The target was a ferrous iron transporter FeoA-like domain-containing protein from Bacillota, or possibly one domain of it: MKASEMREGQRAIIQHIEMSKTDKKRLFYLGIYEGGVLTMLQKAPMKDPILYFAQGNQLILRKKDAQNIQVEVI

The starting binder was an antibody Fv: VH: QVQLQESGPGLVKPSETLSLTCTVSGFSISDYLVHWVRQAPGKGLEWLGVIFPKGITSYNTPFTSRLTISVDTSKNQFSLKLSSVTAADTAVYYCARADEIYFDHWGQGTLVTVSS VL: EIVLTQSPDFQSVTPKEKVTITCRASQSVSDELHWYQQKPDQSPKLLIKHATTLESGIPSRFSGSGSGTDFTLTINSLEAEDAATYYCQQSFILSWTFGQGTKLEIK

Predicted complex (target, then binder):
């Protein structure tokens, strides 16, 4: 499933990130990387952007970017 | 007519809590996020924080221990509390509506002065 | 934290000239860079969203360009009412940040 499809409170393992090398490197320093754990906290009222938690940090992703992150719910 | 209006006391004593209200109209608060931003006199804009629909907040790091943002959906109101204020907290305080991640409407701002 | 550095801090300009303001991000923000105008004693007003998209109701003499780390706001044929302070803002990660501002004055 994609990170954009996660439900509130779900935790998942990041399987694959289909983004540019620059964006992947930046996400890595924020705690988003293949094999890492991602938690979906809440969506904005129009379901974009989406608030996540990874590696002790809150972060906000646009829905279009979250669609490029494949996850497996645990 | 999208409108945001800040209100609260204009003068707050050092070490006390600054408390502001943002009343909104012309849009559904279920459709947009409202953020708080401030501007010290003669200085630039500083993002403070945002509240998501079910009450999870995200705050700018320097403010995490002092800032509380809340919403009362029945009154179309957002609230900001900043504890233990000093003169450095003197600023114009804005609430701003985000269309996703940029601020398309702003309140008129309210000046809060921190002084003995 | 992503720092946005604007240039210049201040510029005195003549009406009808082309004005260019830059914003440099300390890290890539992709296209999540937005521009605001703030006139004296007024609230900020959104001009440009997503680096290049003009907000509805904003005059076409304003345009934005750039991606990644280097962004530009351009005012073609400056008008007297454009005297204001301009801010860039990024929104790609944990917190929103603003540039320090660029003040334009009319000669």
């Amino acid at each position: 499933m994609k990170a954009s499809e996660m439900r509130e409170g779900q935790r998942a393992i990041i399987q694959h990130i289909e983004m540019s090398k620059t964006d992947k490197k930046r996400l890595f320093y924020l705690g988003i990387y293949e094999g890492g754990v991602l938690t979906m906290l809440q969506k904005a009222p129009m379901k974009d952007p989406i608030l996540y938690f990874a590696q002790g940090n809150q972060l906000i992703l646009r829905k279009k970017d979250a669609q490029n992150i494949q996850v497996e719910v645990i | 007519q999208v409108q945001l209006q800040e209100s609260g006391p204009g003068l707050v004593k050092p070490s006390e809590t600054l408390s502001l209200t943002c009343t909104v109209s012309g849009f559904s608060i279920s459709d947009y996020l409202v953020h708080w931003v401030r501007q010290a006199p003669g200085k630039g804009l500083e993002w403070l924080g945002v509240i998501f629909p079910k009450g999870i907040t995200s705050y700018n790091t320097p403010f995490t221990s002092r800032l509380t943002i809340s919403v009362d959906t029945s009154k179309n109101q957002f609230s900001l509390k900043l504890s233990s204020v000093t003169a450095a907290d003197t600023a114009v305080y804005y609430c701003a509506r985000a269309d996703e991640i940029y601020f398309d409407h702003w309140g008129q701002g309210t000046l809060v002065t921190v002084s003995s | 934290e992503i720092v946005l550095t604007q240039s210049p801090d201040f510029q005195s300009v003549t009406p009808k000239e082309k004005v260019t303001i830059t914003c440099r991000a300390s890290q890539s923000v992709s296209d999540e860079l937005h521009w605001y105008q703030q006139k004296p004693d007024q609230s900020p007003k959104l001009l440009i969203k997503h680096a290049t998209t003009l907000e509805s109701g904003i005059p076409s003499r304003f345009s934005g360009s750039g991606s990644g780390t280097d962004f530009t706001l351009t005012i073609n044929s400056l008008e007297a009412e454009d005297a204001a302070t301009y801010y860039c803002q990024q929104s790609f990660i944990l917190s929103w940040t603003f540039g320090q501002g660029t003040k334009l004055e009319i000669k």

The site had two main parts. VH lay against the strand residues L41, Q42, K43, L51 and I60 and the loop carrying A44, P45, D48 and P49, while VL reached the helical residues R26 and L30. Both chains formed salt bridges with R62. Binder residues always carry VH or VL here, and residues without a prefix are the target's. Numbering runs sequentially along each chain and follows no antibody scheme. None of these antibodies was made or assayed, so every structure and every effect on binding is a prediction.

The first mutant was VH I56R, in CDR-H2, where the isoleucine had rested against L41, Q42 and L51. Predicted affinity was lower, and the starting design remained the running best. The mutant could not be placed reliably on the target, so there were no new contacts to read. A long, charged side chain was probably a poor match for a patch built around two leucines.

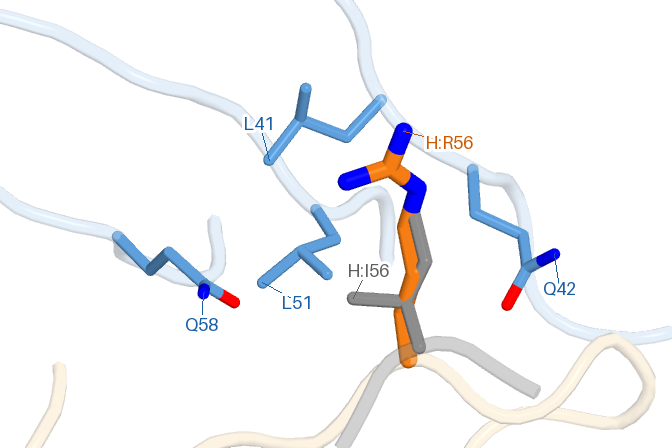
VH I56R beside L41, Q42, L51 and Q58, with the old side chain in gray, the new one in orange and target residues in blue. These views use one predicted model apiece and draw its polar contacts as dashes; a bond that most other predictions lack is treated as absent in the text.

In CDR-L3, VL F92T replaced a phenylalanine that lay against R26. This lowered predicted affinity and was not kept. No dependable model of the complex emerged, but an aromatic ring offers arginine a broad face to lie on, and the much smaller threonine presumably could not supply one.

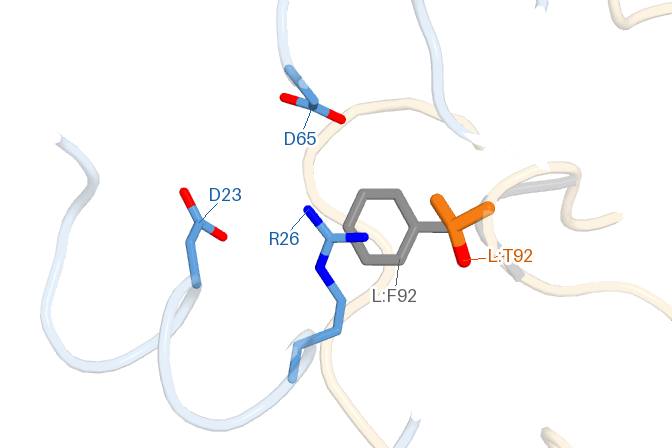
VL F92T with D23, R26 and D65 of the target.

Next door, VL I93L exchanged the isoleucine touching L30 for its isomer. Predicted affinity was essentially unchanged, so the starting design stood. The leucine leaned on R26 instead, while VL L94 took over the contact with L30 and VL Q27 gained a hydrogen bond to R26. The substitution seemed to redistribute contacts along the helix without any net benefit.

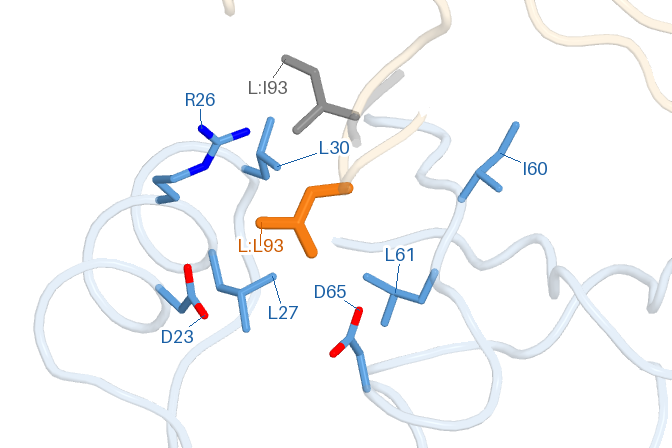
VL I93L among target residues including R26, L27, L30 and I60.

VH E100D shortened an acidic side chain in CDR-H3. The glutamate had formed a salt bridge with R62 while also touching D48, a residue of like charge. The mutant came out with lower predicted affinity and was set aside. Its binding geometry was too uncertain to interpret. One possibility is that losing a methylene made R62 harder to reach while leaving the repulsion from D48.

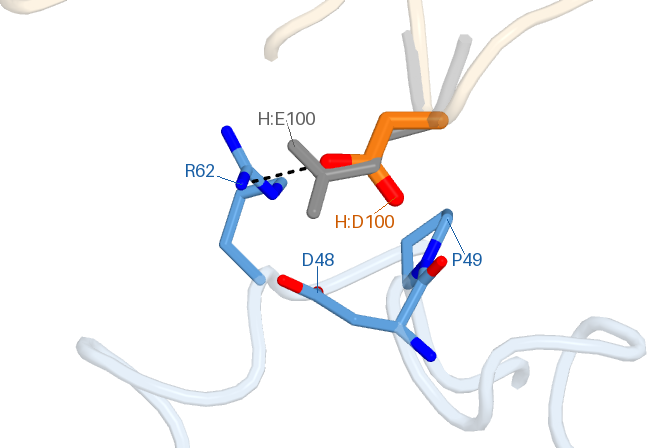
VH E100D near D48, P49 and R62.

At the adjacent position, VH I101T put a threonine in place of the isoleucine that contacted P49 and R62. Predicted affinity was much higher, and this mutant became the running best. Threonine kept both contacts, and the differences appeared around it. VH E100 now packed against R62, VL H50 hydrogen-bonded to the same arginine, and VL I2 met R26, although VH I56 lost L41. A smaller, more polar side chain with the same beta branching may have let both chains settle more closely around R62.

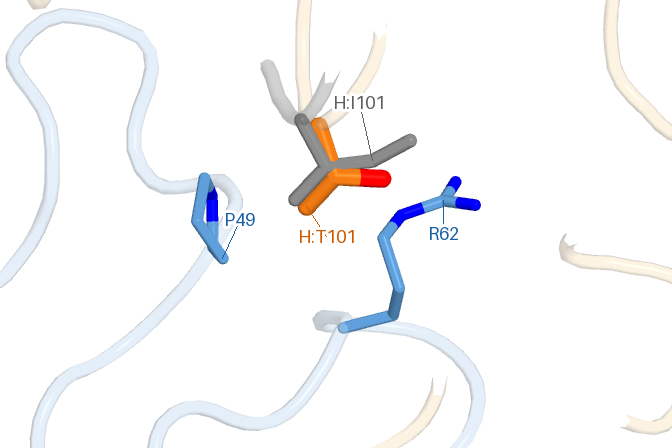
VH I101T with P49 and R62.

On that background, VH F52W enlarged the CDR-H2 ring that sat among Q42, K43, A44, L51 and I60. The result was higher predicted affinity, and the tryptophan was carried forward with VH T101. It touched the same residues as the phenylalanine had. Elsewhere, VH I56 regained L41, VH S58 formed a hydrogen bond with Q58, and VL L94 reached I60. In exchange, VL I2 left R26, VL F92 left D23, and VL E32 lost a salt bridge to K64. The broader indole probably covered this partly hydrophobic surface more fully, though the shifts around it may also have contributed.

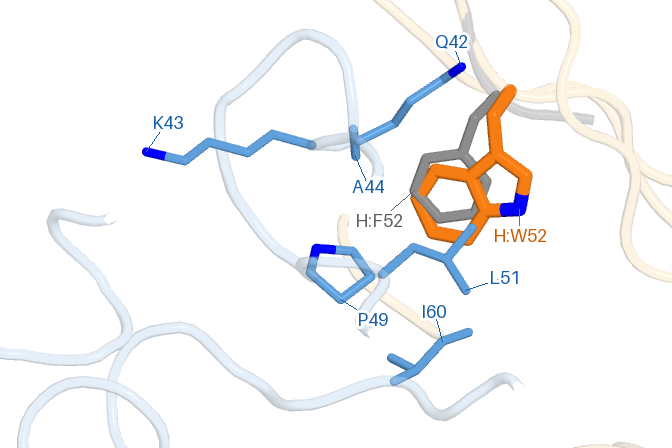
VH F52W amid Q42, K43, A44, P49, L51 and I60.

VH L33F introduced a ring into CDR-H1, where leucine had been in contact with A44 and P45. Compared with the running best, predicted affinity was lower, so the leucine stayed. Phenylalanine touched A44 and P49 but not P45, and its neighbors shifted too. VH W52 traded A44 for P49, VH P53 traded P45 for A44, and VH D31 lost M46. The extra bulk apparently changed how the binder sat on the target loop, at a cost that a new salt bridge from VH D99 to K47 did not repay.

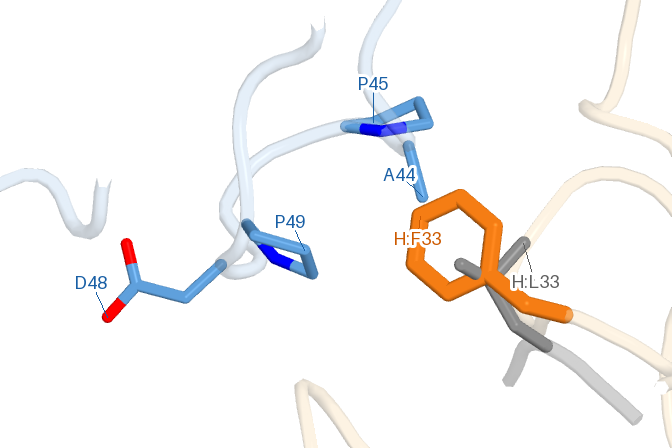
VH L33F beside A44, P45, D48 and P49.

The proline replaced in VH P53N had also rested on P45. Here predicted affinity fell, and the substitution was dropped. Asparagine still touched P45, but VH D31 lost M46, and VL Q27 lost both its packing and its hydrogen bond with R26. Since the local contact survived, the proline may have mattered for the way it restrained the CDR-H2 backbone.

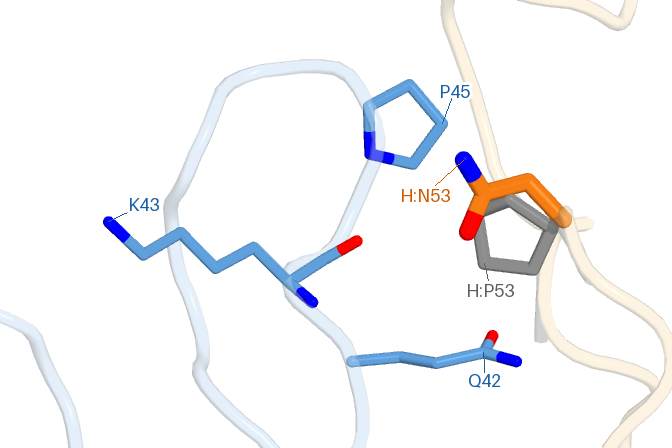
VH P53N with Q42, K43 and P45.

Further along CDR-H2, VH S58H replaced the serine that hydrogen-bonded to Q58. Predicted affinity was far lower, and the running best kept its serine. The mutant had no trustworthy bound arrangement to inspect. Histidine can form hydrogen bonds too, but its ring may simply have been too large for a place where a small hydroxyl met the target strand.

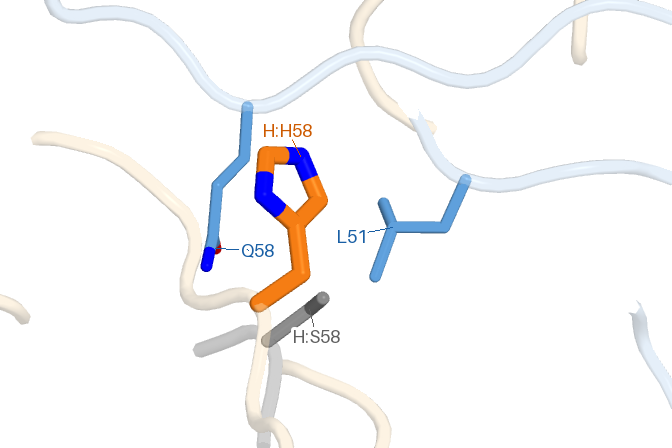
VH S58H next to L51 and Q58.

VL S28D placed an acid in CDR-L1, at a serine whose link to R26 had been a backbone hydrogen bond. This mutant had higher predicted affinity and took over as the running best. The aspartate packed against R26 and formed a salt bridge with it. VL S30 also came into contact with R26, and VL F92 with L30, while VL Q27 let go of R26 and VL D31 lost a salt bridge to K64. Giving the arginine a partner of opposite charge was the likeliest source of the gain.

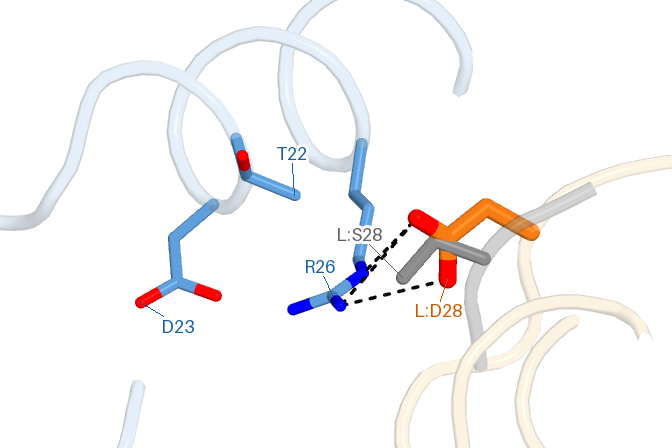
VL S28D with T22, D23 and R26.

VL I93E put a charge on the CDR-L3 position where isoleucine lay against L30. Predicted affinity rose, and the glutamate joined the substitutions already retained. It preserved the contact with L30, packed against Y29 as well, and made a hydrogen bond to that tyrosine. Its methylenes probably supplied enough nonpolar surface while its tip added a polar interaction that neither isoleucine nor the leucine tried earlier could offer. No salt bridge appeared, so the charge itself may not have been essential.

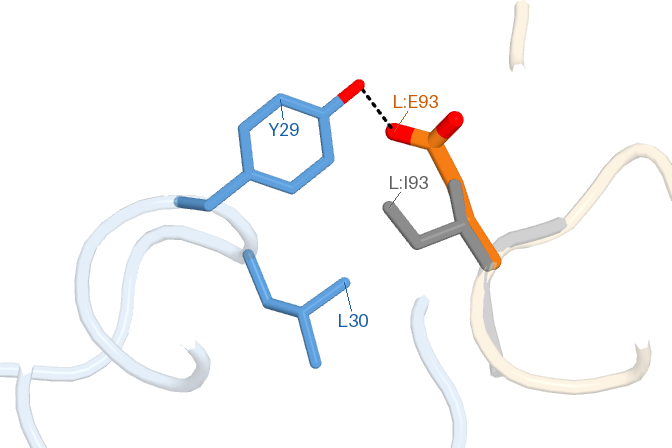
VL I93E beside Y29 and L30.

With VH P53F, the proline on P45 gave way to a large aromatic residue. Predicted affinity was lower than for the running best, which was retained. The phenylalanine touched A44 instead of P45 and made a backbone hydrogen bond to Q42, and VH L33 lost A44. Further off, VH E100 gave up its salt bridge with R62 and came against D48, while VL D31 gained a bridge to R62. A polar and an aromatic replacement had now both fared worse, which suggested that proline's compact shape or backbone constraint was what suited this position.

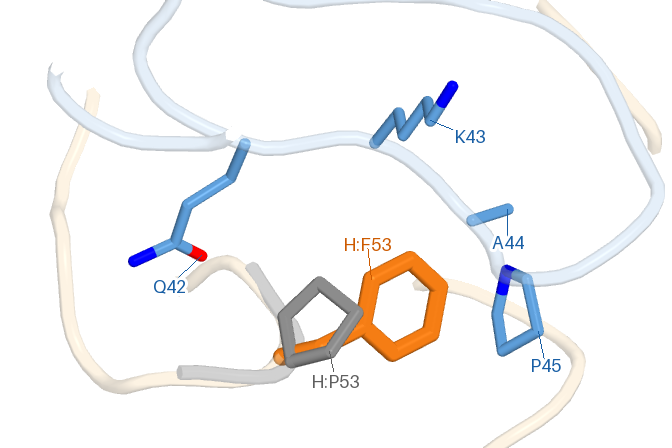
VH P53F alongside Q42, K43, A44 and P45.

VL E32D trimmed the CDR-L1 glutamate that both packed against R62 and formed a salt bridge with it. There was no appreciable change in predicted affinity, and the glutamate was kept. Aspartate held the salt bridge without the packing, and VL D31 gained a bridge to R62 as VH E100 lost its own. The acids around the arginine seemed able to compensate for one another here, whereas the same shortening at VH E100 had been costly in the starting design.

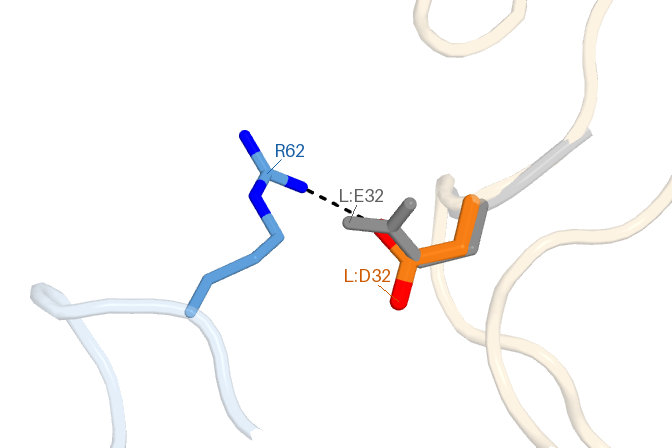
VL E32D and the target's R62.

VH W52I substituted a branched aliphatic side chain for the tryptophan spanning Q42, K43, A44, L51 and I60. Predicted affinity dropped sharply, and the running best was unchanged. How this mutant would sit on the target could not be settled. Still, the order at this position, tryptophan ahead of phenylalanine and far ahead of isoleucine, fitted a surface that favored a large, flat ring.

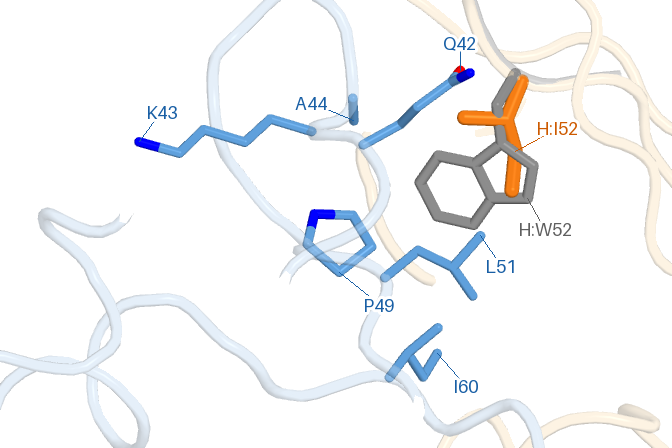
VH W52I, laid onto the earlier design's pose, with Q42, K43, A44, P49, L51 and I60.

In CDR-H1, VH S30L altered a serine that only grazed P45. Predicted affinity stayed about level, and the substitution was not adopted. Leucine made the same marginal contact, so its added hydrophobic surface probably found nothing to bury itself against.

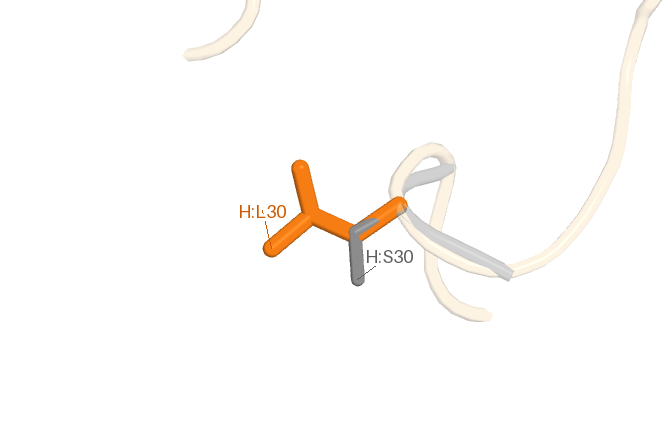
VH S30L, with no target residue close enough to be drawn.

VH Y32Q removed the ring of a nearby tyrosine, which also had only a glancing contact with P45. The mutant roughly matched the running best in predicted affinity and did not replace it. Glutamine likewise just brushed P45, and VH D31 lost its contact with M46. Neither the ring nor that neighboring contact appeared to contribute much.

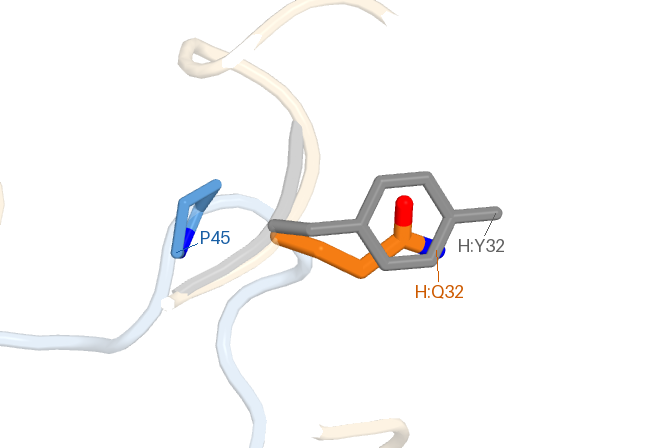
VH Y32Q near P45.

The best design overall combined VH F52W, VH I101T, VL S28D and VL I93E. Its predicted affinity was much higher than that of the starting Fv, and its interface was modelled with confidence.

Its sequence was: VH: QVQLQESGPGLVKPSETLSLTCTVSGFSISDYLVHWVRQAPGKGLEWLGVIWPKGITSYNTPFTSRLTISVDTSKNQFSLKLSSVTAADTAVYYCARADETYFDHWGQGTLVTVSS VL: EIVLTQSPDFQSVTPKEKVTITCRASQDVSDELHWYQQKPDQSPKLLIKHATTLESGIPSRFSGSGSGTDFTLTINSLEAEDAATYYCQQSFELSWTFGQGTKLEIK

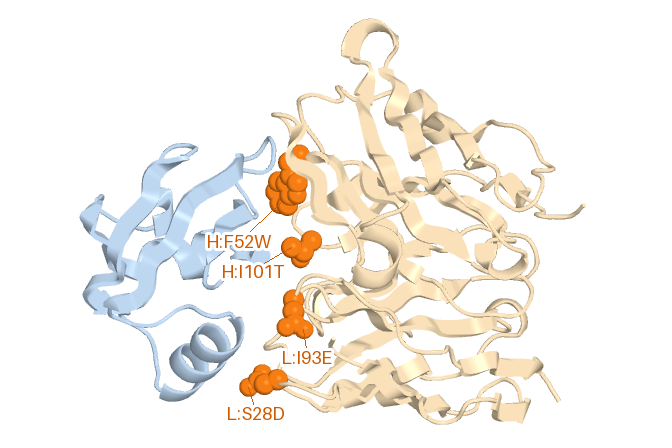
The whole final complex, with the target in pale blue, the binder in pale orange and the side chains that differ from the start as orange spheres.

Over the target's strands, the predictions favored a large aromatic residue, VH W52, covering Q42, K43, L51, I60 and the adjoining A44. It was flanked by hydrophobic VH I56 on L41 and Q42, and by the small VH S58 hydrogen-bonded to Q58. VH K54 paired with E8, and VL L94 and VL W96 touched I60, but those positions were never varied. Against the loop at A44 and P45, the preferred shapes were those of VH L33 and VH P53.

The two arginines were best met with acids. R62 was held by VH E100 and VL E32, with a hydrogen bond from VL H50 and the small, polar VH T101 nearby on P49. R26 was paired with VL D28 and lay against the ring of VL F92, while VL E93 offered both packing and a hydrogen bond along the same helix at Y29 and L30.

The predictions argued against arginine at VH position 56, bulky rings at VH positions 33 and 58, replacing VH P53, shortening VH E100, and giving up the aromatic ring at VH position 52 or VL position 92. The substitutions tried at the rim, at VH positions 30 and 32, made little difference to predicted affinity.